Side-chain replacements in a minibinder for acyl carrier protein

The target is acyl carrier protein from Pseudomonadota.

Target sequence: MSTLQTIQRMIGEQFELKLEDLVPDATLESLGLDSLSVIEFMFNIEDEFKIKLSNELLENIKTLQDVVNIIDKQVAEQHGKAE

Starting binder sequence: SLIDNLTPAQLAFITSKADMFIFKALRAARDNGKLTVEAAEALLDEFVRENKGHPAEAVEVLFNLLDKYRSRSKYPEAIEIAMEVVRERMKEYQ

The predicted pose of the binder on its target:
């Protein structure tokens, strides 16, 4: 399962959103998620992918694709091993 | 001293830093089981340094966001501790 597919499932389940609306260029704001929702969702991402997200990385997130890109980069950097 | 005195750009910058404060506070609560007063004070010192041009306005923005989030957060005790620490700092600007 791709990173995008995983976060689409997580967001859909946590916020009861339809997967068809969770397109890569959708902004988190357009999905109705405020800053608190985003913050608490990022904790779920850290648990799911076994990563730590820095505060600076979070300032640059706008779309679902941004979240995917940050996760993929952090997994590669923090796990240190290619699969 | 009033939020109405901020330009939209100033308010956006302060709000962004307040969100970062809240993220760090909630992470401490999640990772350590609670947010300590000492940790909240350290986070507040950092936040004030980031906003030293408008410290009174900045702490008011932060307090309002914490109050807005209080009933909805999974970490209400951390929000309450942060609000208490911020409230004490606001007295220093009166």
């Amino acid at each position: 399962m791709s990173t995008l597919q995983t976060i689409q499932r997580m967001i859909g389940e946590q916020f009861e959103l339809k997967l068809e609306d969770l397109v890569p260029d959708a902004t988190l704001e357009s999905l109705g998620l405020d800053s608190l929702s985003v913050i608490e969702f990022m904790f779920n991402i850290e648990d799911e992918f076994k990563i730590k997200l820095s505060n600076e990385l979070l300032e640059n997130i706008k779309t679902l694709q941004d979240v995917v890109n940050i996760i993929d980069k952090q997994v590669a950097e923090q796990h240190g091993k290619a699969e | 001293s009033l939020i109405d005195n901020l330009t939209p750009a100033q308010l956006a910058f302060i709000t962004s830093k307040a969100d970062m404060f809240i993220f760090k506070a909630l992470r401490a609560a999640r990772d350590n089981g609670k947010l300590t007063v000492e940790a909240a004070e350290a986070l507040l010192d950092e936040f004030v340094r980031e906003n030293k041009g408008h410290p009174a306005e900045a702490v008011e923005v932060l307090f309002n966001l914490l109050d807005k989030y209080r009933s909805r957060s999974k970490y209400p005790e951390a929000i309450e501790i942060a609000m208490e620490v911020v409230r004490e700092r606001m007295k220093e600007y009166q």

All structures and binding changes described here are computed predictions, not experimental observations.

1. When introduced into the starting binder, p.Met20Ala is predicted to improve binding to the target. Position 20 lies in the binder's first helix and rests against target Asn55 with either side chain. Nearby, binder Phe23 gains contact with target Ser54. One inference is that the long, flexible methionine adds nothing useful and keeps its neighbor from settling fully. This variant becomes the incumbent, the best design so far and the basis for the next replacement.

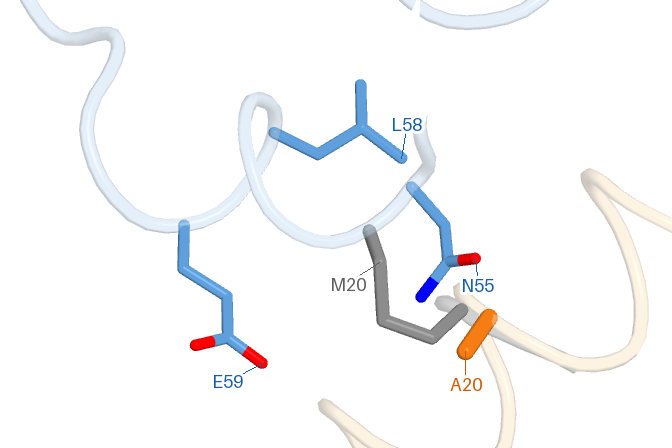
The p.Met20Ala site, with the old side chain in gray, the new one in orange, and target Asn55, Leu58 and Glu59 in blue. Throughout, dashed lines are the polar contacts of just the one model drawn; some don't hold up in repeat predictions, and the text doesn't count them.

2. On the matter of p.Ser73Ile, predicted binding is essentially unaffected. In this binder loop, serine touches target Leu36 and hydrogen-bonds to target Glu40. Isoleucine keeps the leucine contact but has no hydroxyl for the bond, and binder Leu26 and Lys74 also lose their hold on Glu40. A new salt bridge from binder Lys17 to target Glu59 may offset these losses. The incumbent keeps Ser73.

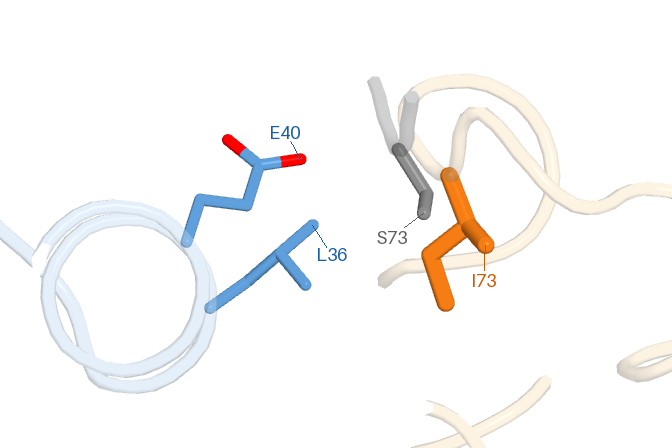
The p.Ser73Ile site beside target Leu36 and Glu40.

3. What is modeled in this case is p.Tyr69Gln, and it appears to impair binding. Tyr69, in the binder's third helix, lies against target Leu36. Glutamine still reaches that residue, but its polar amide is probably a poorer partner for leucine than a broad aromatic ring. The tyrosine stays.

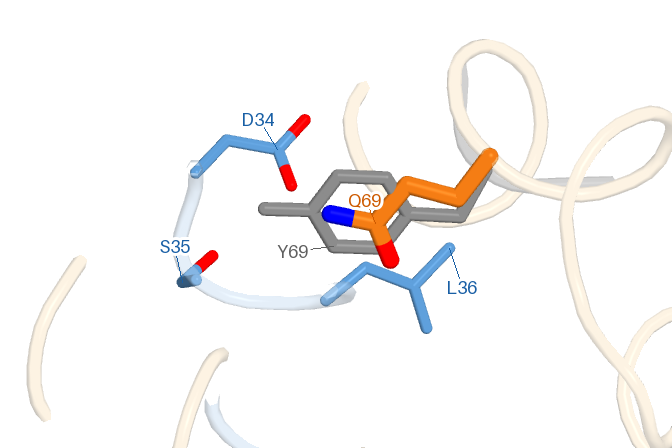
The p.Tyr69Gln site with target Asp34, Ser35 and Leu36.

4. Binding to the target after p.Arg30Lys is predicted to improve. Arginine, in the binder's first helix, forms salt bridges with target Glu46 and Asp47, leans on target Phe43 and hydrogen-bonds to its backbone. Lysine retains only the Phe43 packing and the Asp47 bridge. Elsewhere, binder Asp31 gains a salt bridge to target Lys52, while binder Tyr75 parts from target Glu40. Lysine may suit this cluster of charges better, although the contacts alone do not settle why. The variant becomes the incumbent, carrying Ala20 and Lys30.

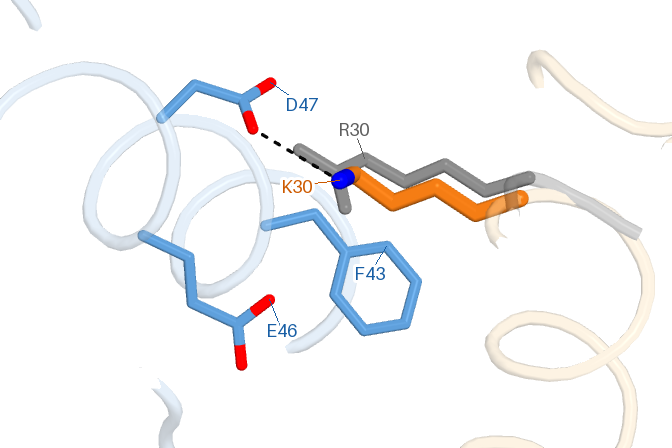
The p.Arg30Lys site with target Phe43, Glu46 and Asp47.

5. In the model, p.Ile22Pro appears to impair binding severely. Both residues touch target Ile39, but with proline, binder Phe23 loses target Met42, and binder Tyr75 trades target Phe43 for Glu40. Proline lacks the backbone amide hydrogen that a helix needs, so it probably distorts the binder's first helix just where that helix meets the target. Ile22 is retained.

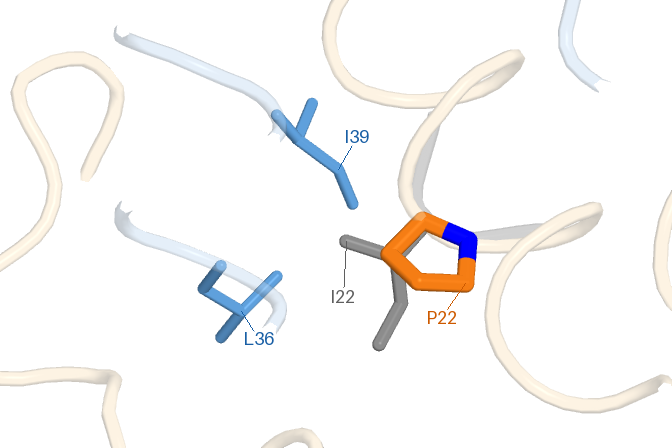
The p.Ile22Pro site beside target Leu36 and Ile39.

6. When introduced into the incumbent, p.Asp31Glu has no appreciable effect on predicted binding. Either acid, projecting from the binder's first helix, forms a salt bridge with target Lys52. The flexible lysine can presumably accommodate glutamate's extra methylene group. With nothing gained, Asp31 remains.

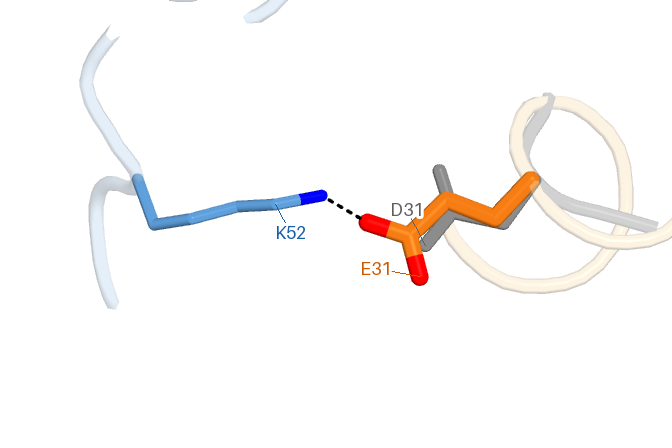
The p.Asp31Glu site opposite target Lys52.

7. With p.Lys24Asp, computed binding improves. Lysine at this position in the binder's first helix only grazes target Asn55, whereas aspartate forms a hydrogen bond with it. A short carboxylate is a good acceptor for an asparagine amide, and turning a marginal contact into a defined one plausibly explains the gain. Asp24 joins Ala20 and Lys30 in the new incumbent.

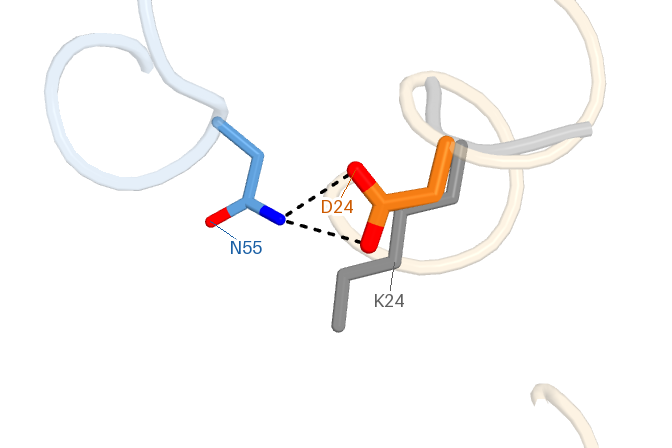
The p.Lys24Asp site next to target Asn55.

8. The replacement modeled here is p.Asp19Asn, and it appears to leave binding about the same. Asp19, in the binder's first helix, hydrogen-bonds to target Ser35, and the similarly shaped asparagine does likewise. A serine hydroxyl can pair with an amide or a carboxylate, so the negative charge seems dispensable. The incumbent is unchanged.

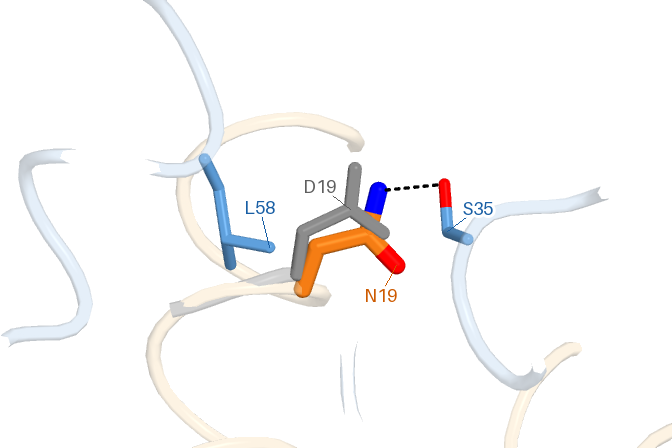
The p.Asp19Asn site with target Ser35 and Leu58.

9. Binding after p.Ala20Val is, by prediction, essentially unchanged. Valine sits against target Asn55 just as alanine does, and its additional methyl groups find no new partner. This part of the binder's first helix seems to have room for a branched side chain without rewarding it. Ala20 stays.

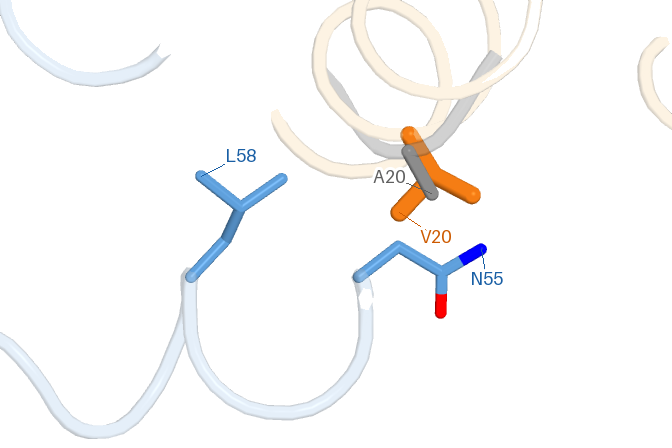
The p.Ala20Val site beside target Asn55 and Leu58.

10. The replacement p.Arg27Pro appears to weaken predicted binding greatly. In the incumbent, Arg27 reaches from the first helix to lie against target Phe43, form a salt bridge with target Glu46 and hydrogen-bond to the backbone of target Leu53, despite the nearby positive charge of target Lys52. The variant cannot be placed reliably on the target, so its contacts are unknown. Loss of the arginine and disruption of the helix may both contribute, and this variant cannot separate them. Arg27 is kept.

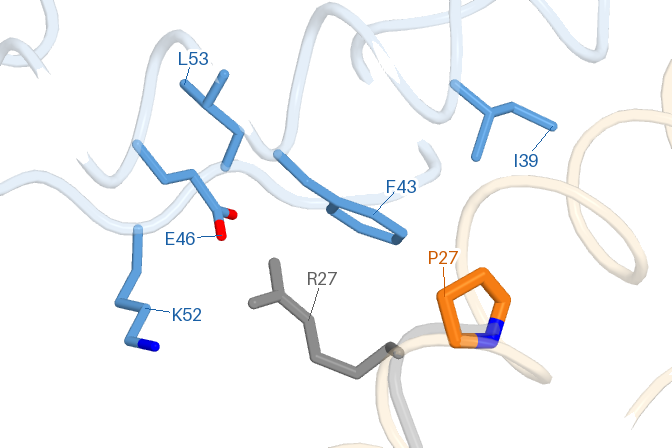
The p.Arg27Pro variant laid onto the incumbent's pose, with target Ile39, Phe43, Glu46, Lys52 and Leu53.

11. When introduced into the binder's third helix, p.Tyr69Ile is predicted to impair binding. Isoleucine still meets target Leu36, but the surrounding contacts shift. Binder Ser73 loses both its contact with Leu36 and its hydrogen bond to target Glu40, and binder Phe23 exchanges target Leu58 for Leu53. New contacts from binder Asp19 to target Ile39 and from binder Lys68 to target Leu36 apparently do not compensate. Since polar glutamine and nonpolar isoleucine both fall short, tyrosine's shape and reach probably matter, and it is retained.

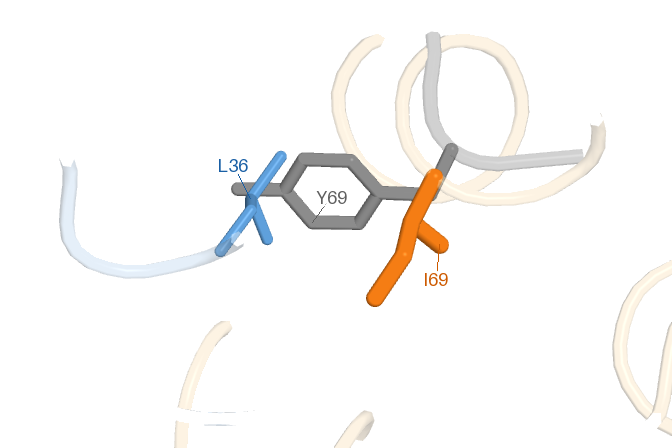
The p.Tyr69Ile site with target Leu36, the old binder laid onto the new pose.

12. In the case of p.Phe23Met, predicted binding suffers badly. From the binder's first helix, the phenyl ring contacts target Ile39, Met42, Phe43, Ser54, Asn55 and Leu58, a largely hydrophobic patch. Methionine loses Met42 and Ser54 while keeping the rest. Although it too is nonpolar, a slender, flexible chain probably fills this space less well than a rigid ring. The incumbent keeps Phe23.

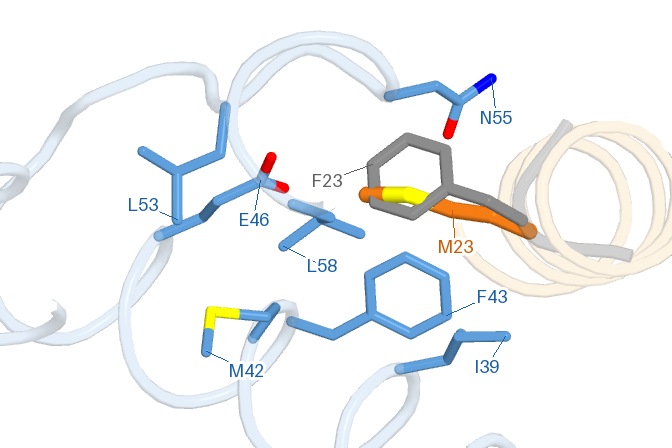
The p.Phe23Met site among target Ile39, Met42, Phe43, Glu46, Leu53, Asn55 and Leu58.

13. What is modeled next is p.Phe23Asp, and it appears to impair binding severely. Of the ring's partners on the target, aspartate keeps only Ile39. Binder Ala20 and Ile22 lose their contacts with target Asn55 and Ile39, though binder Arg27 and Leu26, respectively, pick those residues up. Binder Asp31 also comes near the like charge of target Glu46. The likeliest cost is leaving a hydrophobic patch unfilled while placing a charge beside it. The variant is set aside.

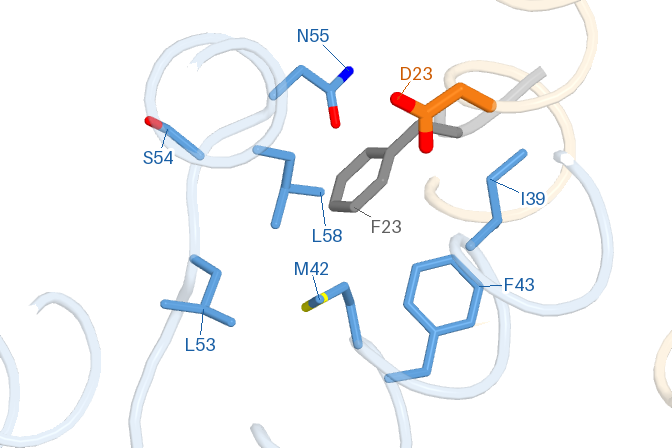
The p.Phe23Asp site among target Ile39, Met42, Phe43, Leu53, Ser54, Asn55 and Leu58.

14. Binding to the target after p.Ala20Leu is computed to be about the same. Leucine, like alanine and valine, touches target Asn55. Because a side chain this large is tolerated, bulk alone is unlikely to explain methionine's poorer showing at this binder position, and the contacts offer no firm alternative. Ala20 remains in the incumbent.

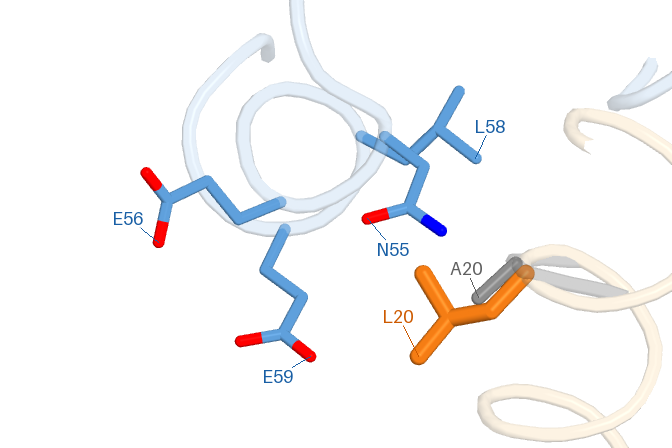
The p.Ala20Leu site with target Asn55, Glu56, Leu58 and Glu59.

15. The replacement p.Phe23Tyr appears, in the model, to impair binding. Tyrosine keeps contact with target Ile39, Phe43, Asn55 and Leu58 and adds a hydrogen bond to the backbone of target Leu53, but it loses target Met42 and Ser54. Binder Ala20 and Asp24 also give up their interactions with target Asn55, as does binder Ile22 with target Ile39. Making room for the hydroxyl seems to cost more than its bond returns, though keeping the ring may explain why the penalty is smaller than with methionine or aspartate. Phe23 stays.

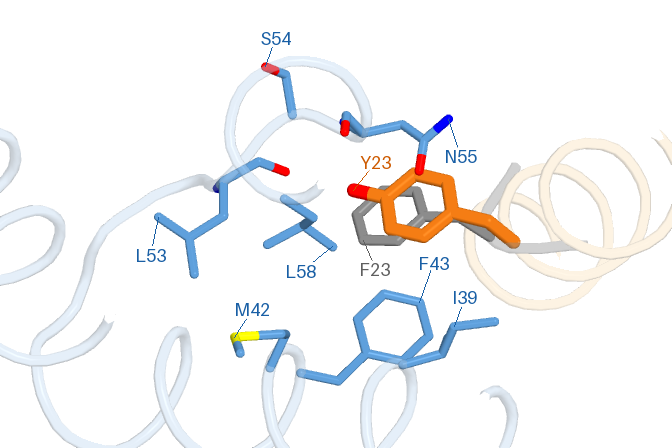
The p.Phe23Tyr site among target Ile39, Met42, Phe43, Leu53, Ser54, Asn55 and Leu58.

16. When introduced into the incumbent, p.Asp19Pro has little effect on predicted binding. The hydrogen bond to target Ser35 gives way to simple packing against it, and binder Leu26 gains contact with target Glu40. The bond therefore seems inessential. Proline may be tolerated here, unlike at binder positions 22 and 27, because it sits earlier in the helix, where its missing amide hydrogen tends to matter less. The incumbent stands.

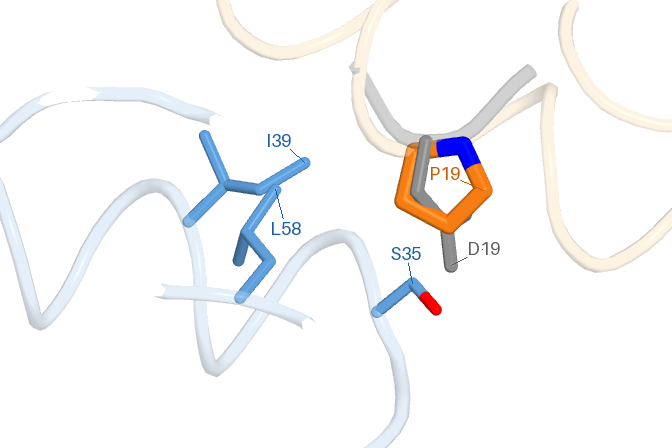
The p.Asp19Pro site with target Ser35, Ile39 and Leu58.

The best design overall is variant 7, p.Met20Ala/p.Lys24Asp/p.Arg30Lys. It is predicted to bind far better than the starting binder, and its interface is modeled with confidence.

Final binder sequence: SLIDNLTPAQLAFITSKADAFIFDALRAAKDNGKLTVEAAEALLDEFVRENKGHPAEAVEVLFNLLDKYRSRSKYPEAIEIAMEVVRERMKEYQ

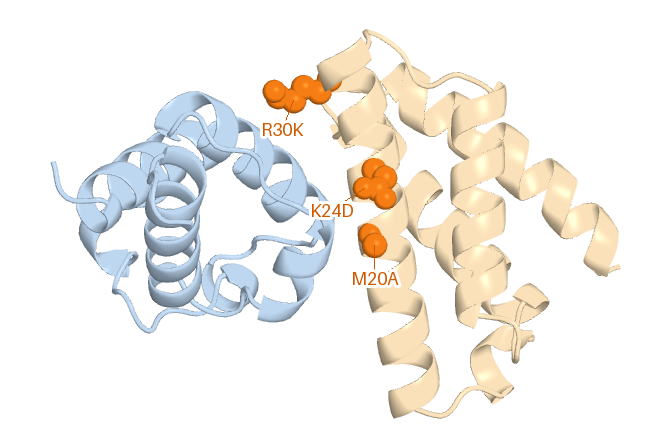
The whole final complex, with the target in pale blue, the binder in pale orange and the side chains that differ from the start as orange spheres.

Against this target, the predictions favor an unbroken first helix that sets binder Phe23 into the patch around target Ile39, Met42, Phe43 and Leu58. Around that ring they favor Asp24 as a hydrogen-bond partner for target Asn55, Arg27 for target Glu46 and the Leu53 backbone, lysine over arginine at position 30 for target Asp47, and either acid at position 31 for target Lys52. Alanine, valine and leucine serve about equally at binder position 20, as do aspartate, asparagine and proline at position 19.

Beyond that helix, the predictions favor binder Tyr69 against target Leu36. In the best design, binder Arg72 also pairs with target Asp34, and the binder loop from Ser73 to Tyr75 engages target Glu40 and Phe43, although Ser73 can give way to isoleucine and the others are untested. The choices to avoid in the binder are proline at 22 or 27, methionine at 20, lysine at 24, glutamine or isoleucine at 69, and a flexible, charged or hydroxyl-bearing substitute for Phe23.